Side-chain substitutions in a minibinder against Streptomyces SsgA

The starting design is a 67-residue minibinder in which a set of beta strands leads through a loop into a single helix. It has no reliably predicted position on its target, the Streptomyces sporulation protein SsgA.

Target sequence: MSRSSSAVPPVCREIKWKTTAFLIADSCRVPLGATVRYRSRSPFVIELTLHTPTGDTVWHLDRDMFLAGTEEPVGIGEVHIRPAPYDQVVLRLGEPSRAALIGLGRGPALRWLNTTYTVVPAGSESDHIDWRPLLDVLAD

Starting design: MSKKKYDSVEVEIGEDDENSYVFVVVKDENGEVIAQAELTLEAKSPKSFLEFYGRFLKKVALKALSQ

Predicted complex (target, then binder):
């Protein structure tokens, strides 16, 4: 019985969410453009791009952790995510001594995240990774 | 039982000035790399995220290879 070539991943799909984020500093909130990108070929990863006057700053977030952070505080390493008042989610990004606090609309983020799970359902992520370079080792 | 073609699956992390890389590598019993998959993130990521991501990807790779 031969194993099927089911290791061929589906065509990569990309979905984007463009929004205004807020850099939270002391007593002020500074608006800045943000683009959130999900690619099905990197099915566990959310890409957050913050468009600053000096250039783009990119952060990679775990998709499941981002979803969890819309409902409860979660964090690993330099990334912490929590819900906040007024239907917001706050990201703390960076080393503890220099972390930036970034606010996003919670409702819009949750709706967009749900779209990513429609494209790649939870539990199906591995089907979207090209494992053929490894699986060919077992061929024959 | 037939002999396995590989001994271990490991994760290696790399970066250059612009990108971060996670490699899932398959090694033989002598520790030689005999296959790898490169998973490139198109921007820099913190090492703590890459280490977390690498451990998670290793578990996923082991499941994919267990067929």
């Amino acid at each position: 019985m031969s194993r099927s070539s089911s290791a061929v991943p589906p065509v990569c799909r990309e979905i984007k969410w463009k929004t205004t984020a807020f850099l939270i500093a002391d007593s002020c909130r500074v608006p800045l453009g943000a683009t959130v990108r999900y690619r099905s070929r990197s099915p566990f990863v959310i890409e957050l791009t913050l468009h600053t006057p000096t250039g783009d700053t990119v952060w990679h977030l775990d998709r499941d952790m981002f979803l969890a952070g819309t409902e409860e505080p979660v964090g690993i390493g330099e990334v912490h995510i929590r819900p906040a008042p007024y239907d917001q989610v706050v990201l703390r990004l960076g080393e503890p001594s220099r972390a930036a606090l970034i606010g996003l609309g919670r409702g819009p983020a949750l709706r967009w995240l749900n779209t990513t799970y429609t494209v790649v359902p939870a539990g199906s992520e591995s089907d979207h990774i090209d494992w053929r370079p490894l699986l060919d080792v077992l061929a024959d | 039982m037939s002999k396995k073609k590989y001994d271990s699956v490991e994760v290696e992390i790399g970066e250059d000035d612009e990108n971060s890389y996670v490699f899932v590598v398959v090694k033989d019993e002598n520790g030689e790399v005999i296959a790898q998959a490169e998973l490139t993130l198109e921007a820099k990521s913190p090492k703590s995220f890459l280490e977390f991501y690498g451990r998670f990807l290793k578990k996923v790779a082991l499941k994919a290879l267990s067929q």

Every structure here, and every gain, loss or neutral result, is computed rather than measured. Each round alters the working design, meaning the best variant so far, and is judged against it.

1. The substitution V to A at position 60, in the helix, is expected to make a far stronger binder. The design now settles on the target, with A60 resting against target F44 and S126 and its backbone hydrogen bonding to S126. Probably the helix must approach closely here, and branched valine holds it off. This variant becomes the working design.

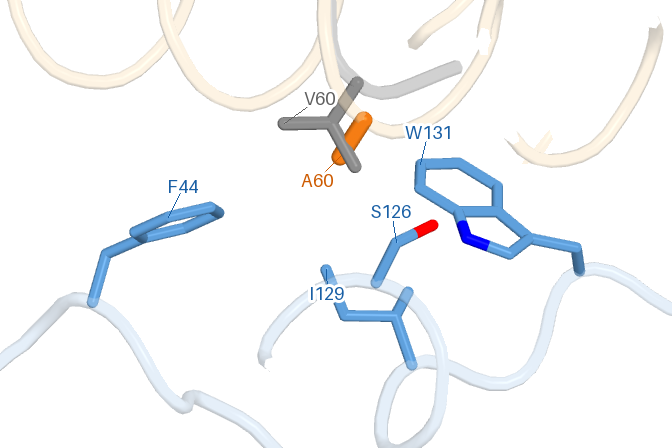
V to A at position 60, with the old side chain in gray, the new one in orange, and target F44, S126, I129 and W131 in blue. The close-ups each come from a single predicted structure, whose polar contacts are dashed; the text counts only contacts that most of the models share.

2. Changing K to S at position 44, in the loop before the helix, is predicted to be very damaging. Lysine only grazes target V58 and H60, and serine does the same, so the contacts do not explain the loss. The binder keeps K44.

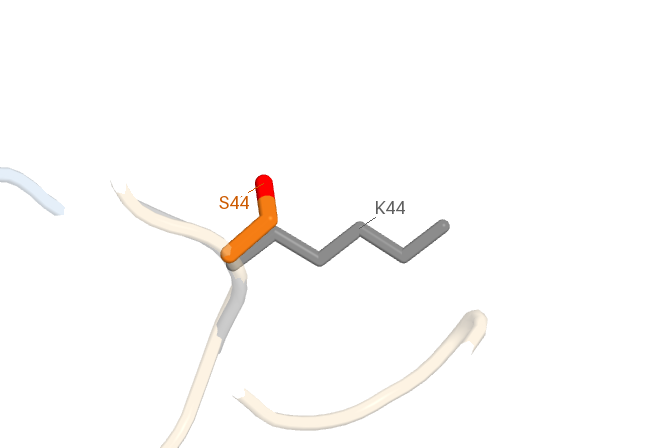
K to S at position 44, with no target residue near enough to be drawn.

3. A variant with I to V at position 34, in the third strand, and S to A at loop position 45 ranks lower. Isoleucine lies against target L138, whereas the shorter valine hardly reaches V137 and L138. Alanine still touches target H60 but lacks the hydroxyl with which serine hydrogen bonds to it. Either loss could be responsible, and neither substitution is kept.

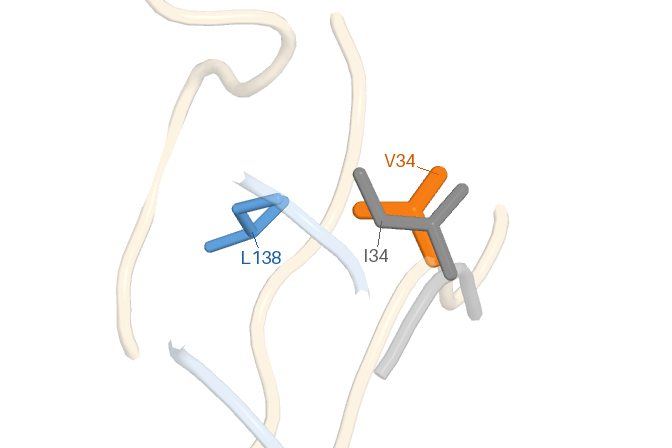
I to V at position 34, beside target L138.

4. Going from A to L at position 60 is expected to reduce affinity sharply. Where alanine sits against target F44 and S126, leucine leaves the binder with no dependable placement. Valine behaves the same way, which suggests that this spot has too little room for a larger hydrophobic group. A60 stays in the working design.

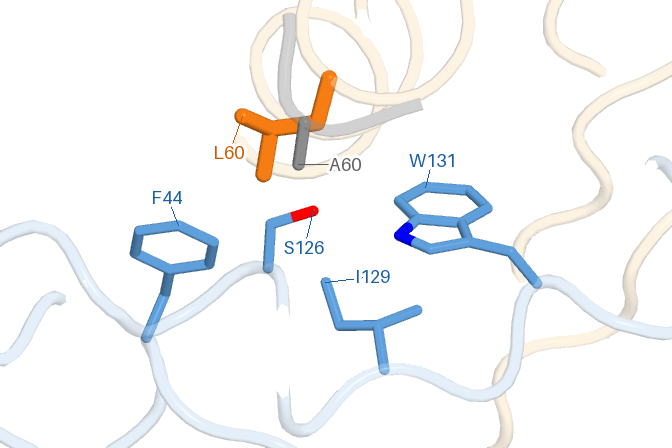
A to L at position 60, among target F44, S126, I129 and W131.

5. The substitution S to D at position 45 is expected to hurt badly. Serine hydrogen bonds to target H60, but with aspartate no trustworthy complex emerges. A carboxylate may be unwelcome so near target E78, although there are no reliable new contacts to test that idea. Serine is retained.

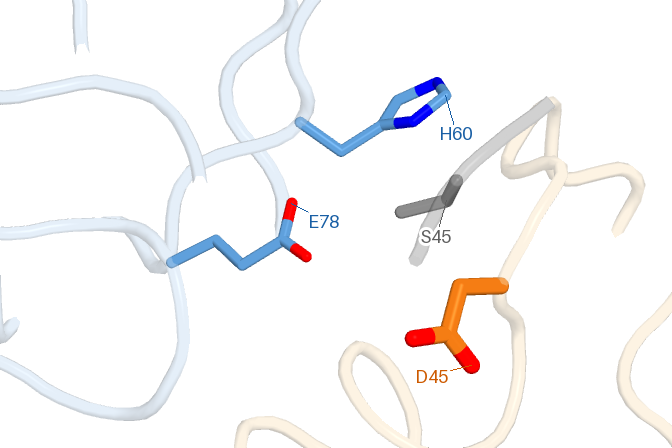
S to D at position 45, with the variant laid onto the earlier design's pose near target H60 and E78.

6. Combining A to F at position 37, in the third strand, with A to V at position 61, in the helix, is expected to give a much weaker binder. Both alanines lie against target W131, and binder A37 also meets target L134. With both enlarged, the binding mode becomes uncertain. Crowding around the tryptophan is a plausible cause, but this round cannot assign it to either position. Both alanines remain.

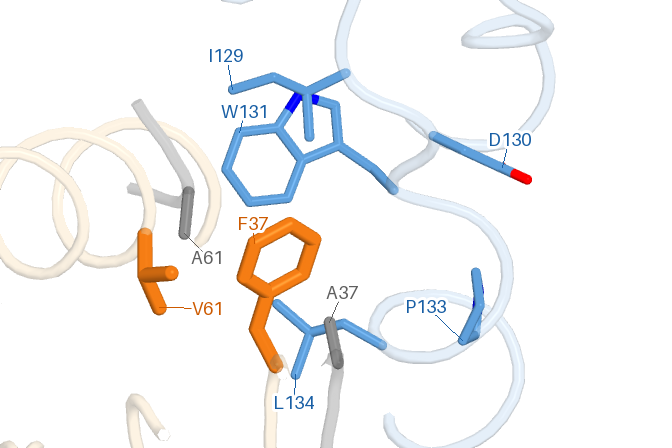
A to F at position 37 and A to V at position 61, with target I129, D130, W131, P133 and L134.

7. Two helix substitutions, F to S at position 56 and A to E at position 64, are predicted to be tolerated, with no clear gain. Serine touches target F44 as phenylalanine does, so the ring appears dispensable. Glutamate keeps alanine's contact with target W131 and adds a hydrogen bond to S126, but it also approaches the negatively charged D127. Elsewhere, binder A60 gains contact with target W131 as binder V24 loses it, and backbone hydrogen bonds to target H60 and S126 disappear. These effects may cancel, and the working design is unchanged.

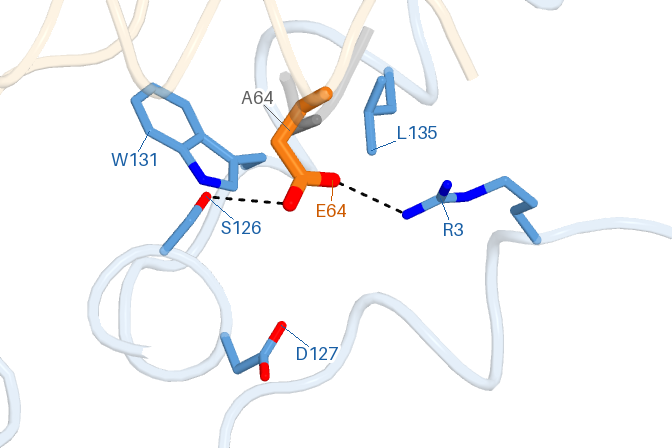
A to E at position 64, with target R3, S126, D127, W131 and L135.

8. Together, V to L at position 26, in the second strand, and K to L at position 63, in the helix, are expected to enhance affinity. L26 meets the same target residues as valine, L134 and L138, and its extra length may fit these helical leucines more snugly. At position 63, lysine's hydrogen bond to the backbone of target G123 gives way to a light touch on S126. Binder I34 also loses its packing against target L138. Better hydrophobic fit is a reasonable reading, though the two substitutions cannot be separated. Both are carried forward.

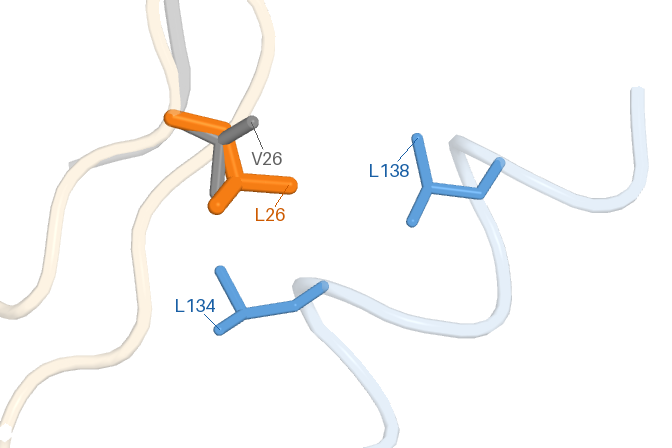
V to L at position 26, next to target L134 and L138.

9. The pair Q to I at position 36, in the third strand, and F to K at position 56 is predicted to be advantageous. Residue 36 only brushes target P133 and L134 in either form. K56 preserves the contact with target F44, lies against D62, and forms salt bridges with both D62 and D64. Lysine suits such a site, since its hydrocarbon stem can lie along a ring while its charged tip reaches the acids. Binder K3 also picks up contact with target A139. The salt bridges are the likeliest source of the gain, though K56 is not tested alone, and both substitutions join the working design.

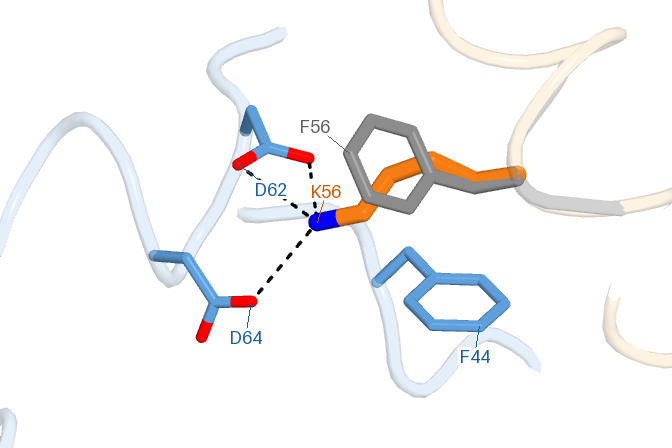
F to K at position 56, with target F44, D62 and D64.

10. With K to L at position 3 and K to Y at position 4, in the N-terminal loop, the design ranks about level. K3 rests on target L138 and A139, while leucine only skims V137 and L138. K4 makes backbone-to-backbone hydrogen bonds with target V137 and A139, whereas tyrosine leans on D140. Binder Q67 gains a backbone hydrogen bond to target S2. The chain ends seem able to meet in more than one way, and the lysines stay.

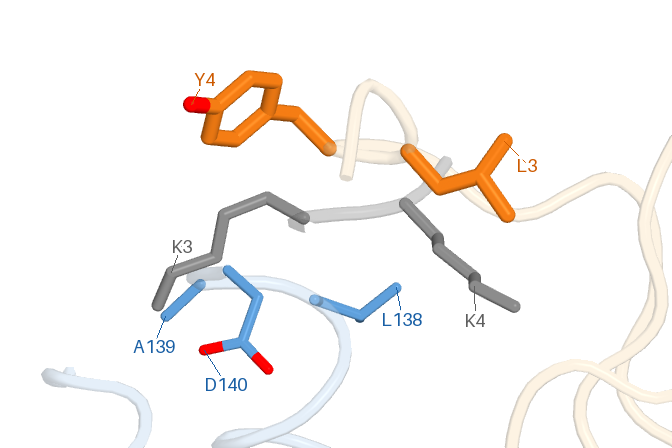
K to Y at position 4 and K to L at position 3, with the old binder laid onto the new pose beside target L138, A139 and D140.

11. Changing L to V at position 39, in the third strand, along with L to Y at position 63 is expected to leave affinity much as it is. Valine gives up a marginal contact with target I129, and tyrosine lies more fully on target S126 than leucine does. Binder K5 gains a hydrogen bond to the backbone of target D140, while binder K3 leaves target A139. These look like minor exchanges at the rim of the interface, and neither substitution is adopted.

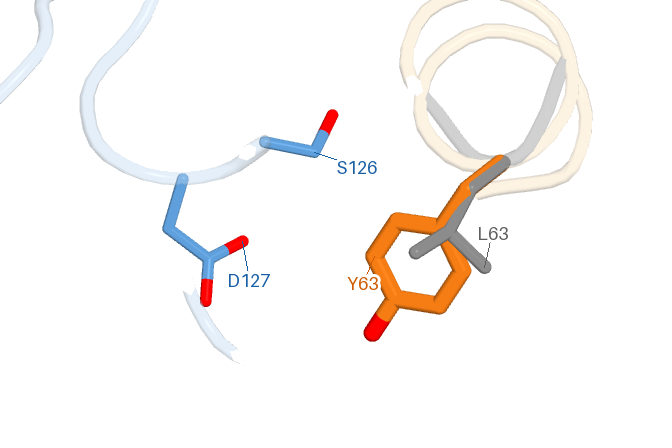
L to Y at position 63, near target S126 and D127.

12. The substitution A to K at position 37 is predicted to be neutral. Lysine retains alanine's contacts with target W131 and L134, adds P133, and hydrogen bonds to the backbone of D130, while binder I34 comes to rest on target V137. The extra contacts bring no evident benefit, so alanine stays. A long, flexible side chain does fit here, which suggests that the trouble in round 6 comes from the rigid phenyl ring, from valine at position 61, or from both.

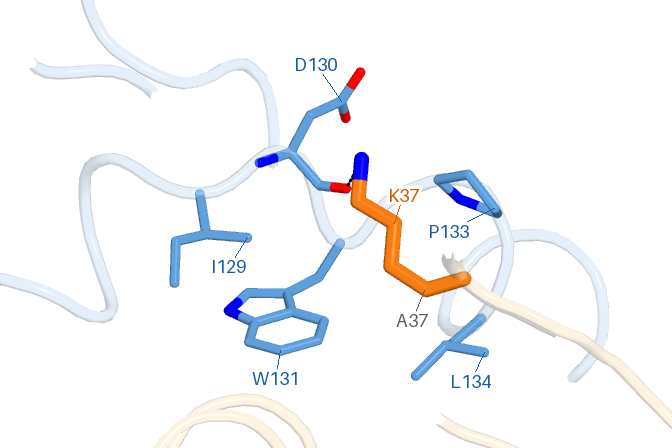
A to K at position 37, with target I129, D130, W131, P133 and L134.

13. Pairing K to R at position 3 with F to Y at position 52, in the helix, is expected neither to help nor to hurt. Arginine loses lysine's hold on target L138 and A139 and finds no lasting partner. Tyrosine covers target D62, M65 and I76 just as phenylalanine does, so the shared ring is presumably what counts on this partly polar patch. The working design stands.

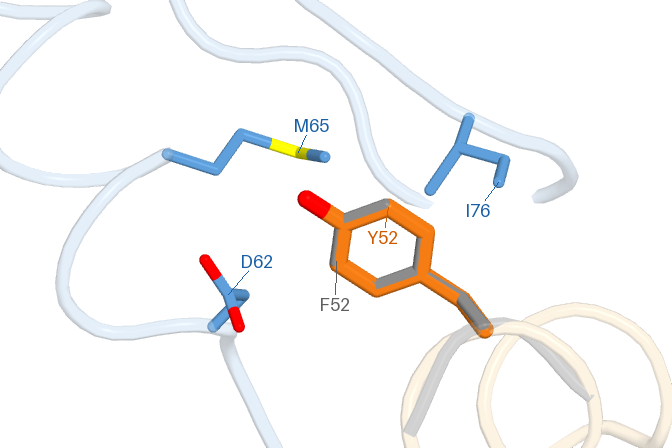
F to Y at position 52, against target D62, M65 and I76.

14. A variant with S to F at position 48, early in the helix, ranks about the same as the working design. Serine scarcely reaches target I76, G77 and E78, whereas phenylalanine lies across these and V79. Meanwhile binder P46 loses contact with target E78, and binder K3 with target A139. The ring may simply replace packing that is already available, and it is not kept.

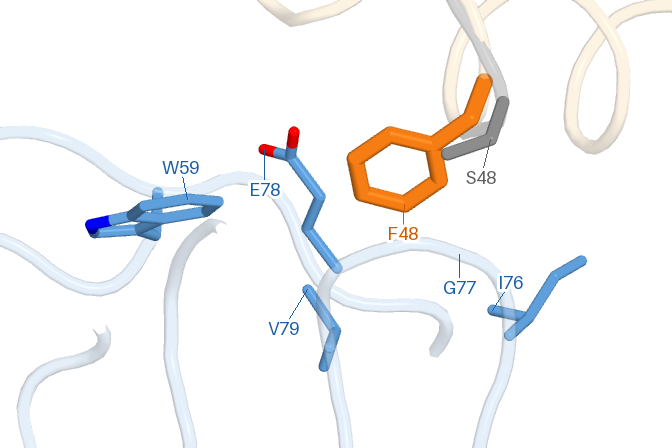
S to F at position 48, with target W59, I76, G77, E78 and V79.

15. Going from L to A at position 41, at the end of the third strand, is expected to reduce affinity. Leucine nestles against target V45 and H60, while alanine makes only glancing contact with H60. Binder F49 also loses its contact with target D62. Leucine's bulk probably fills this part of the interface and supports the nearby ring, and it is retained.

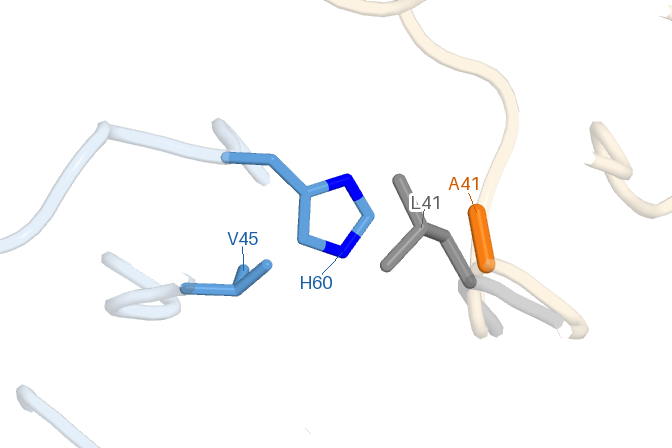
L to A at position 41, beside target V45 and H60.

16. The combination of L to Y at position 26 and A to T at position 60 is predicted to be severely damaging. Tyrosine keeps leucine's contact with target L138 but loses L134. Threonine still meets target F44 and S126 and adds W131, but the backbone hydrogen bond to S126 is gone. Binder K3 also slips off target A139. Threonine is branched like valine, so the result fits a size limit at position 60, although the tyrosine may contribute as well. Both are set aside.

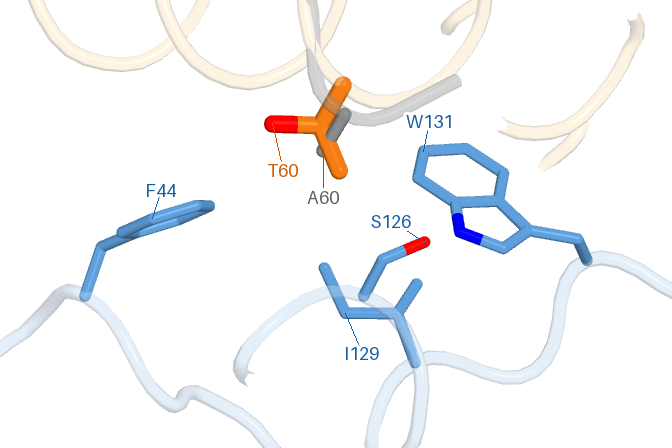
A to T at position 60, among target F44, S126, I129 and W131.

17. A design with L to R at position 26 and S to Y at position 45 is expected to be a far weaker binder. Arginine stays on target L134 and hydrogen bonds to its backbone, but abandons L138. Tyrosine keeps a hydrogen bond to target H60, adds another to its backbone, and lies against W59 and H60. The surroundings shift too: binder I34 and L65 gain target V137 and L135, respectively, while binder K3, Y6 and L41 lose target A139, L138 and V45. A charge among the leucines, or a bulky ring in the loop, may cost more than the new hydrogen bonds return. Neither is carried forward.

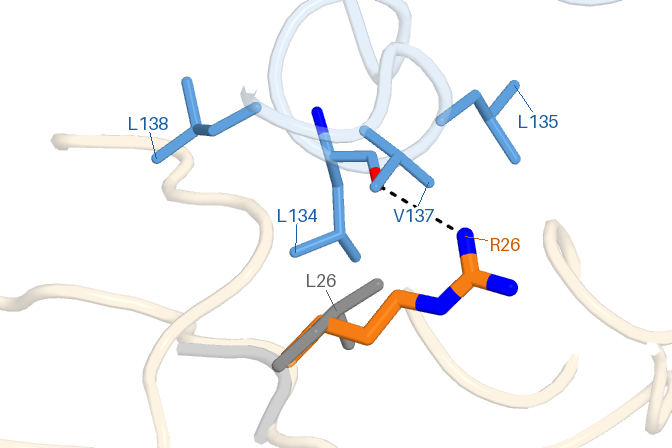
L to R at position 26, with target L134, L135, V137 and L138.

18. Substituting K to Q at position 3 and F to E at position 49, in the helix, is expected to hurt. Glutamine lets go of target L138 and A139, but a similar loss is tolerated in round 13, so suspicion falls on position 49. Phenylalanine spans target V45, H60, L61 and D62. Glutamate leaves that surface to touch target V79 and hydrogen bond to the backbone of E78, probably a poor exchange for a broad aromatic contact. The working design is unchanged.

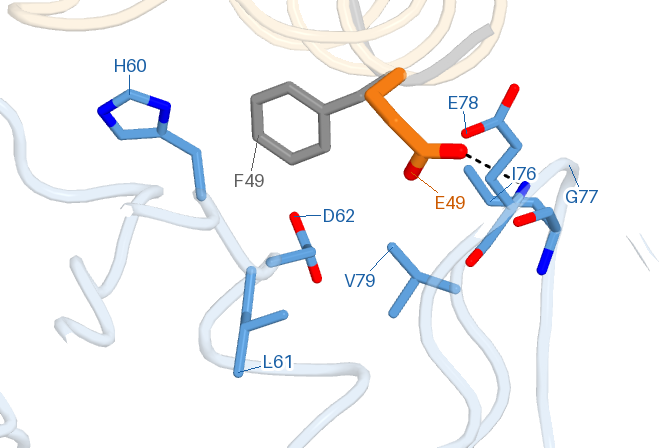
F to E at position 49, with target H60, L61, D62, I76, G77, E78 and V79.

The best design overall is the one from round 9, which ranks far higher than the start and has a confidently predicted interface. It carries V to L at position 26, Q to I at position 36, F to K at position 56, V to A at position 60 and K to L at position 63.

Final design: MSKKKYDSVEVEIGEDDENSYVFVVLKDENGEVIAIAELTLEAKSPKSFLEFYGRKLKKAALLALSQ

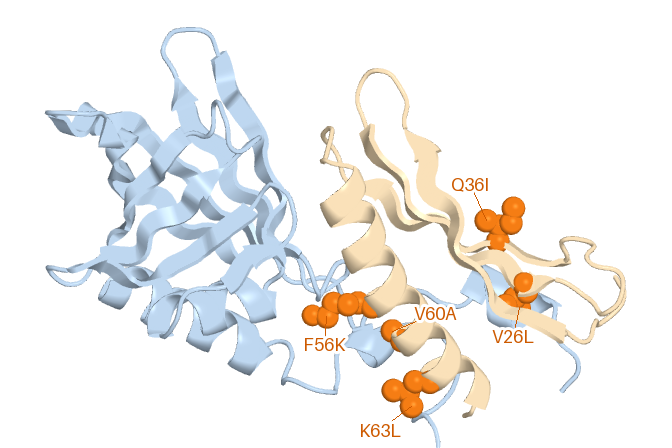
The whole final complex, with the target in pale blue, the binder in pale orange, and the side chains that differ from the start as orange spheres.

Against SsgA, the predictions most clearly favor a very small side chain at binder position 60, where alanine lets the helix lie against target F44 and S126. Alanines at binder positions 37, 61 and 64 surround target W131, although 37 and 64 also accept longer, flexible residues. Earlier in the helix, the favored arrangement has aromatic rings at 49 and 52, covering the surface around target V45, L61, M65 and I76, and a lysine at 56 pairing with target D62 and D64. From the strands, the predictions prefer leucine at 41 against target V45 and H60, and leucine at 26 against target L134 and L138. In the binder's loop they favor serine at 45, hydrogen bonded to target H60, and lysine at 44 for reasons the contacts do not show. The readings at 26, 49, 52, 56, 61 and 64 rest on paired substitutions and are less certain.

The predictions disfavor enlarging binder residue 60, trimming L41, or placing serine at 44 or aspartate at 45. More tentatively, they argue against tyrosine or arginine at 26, an acid at 49, and added bulk at 37 and 61 together. Binder positions 3, 4, 39, 48 and 63 appear permissive, and extra contacts at these edges bring little predicted benefit.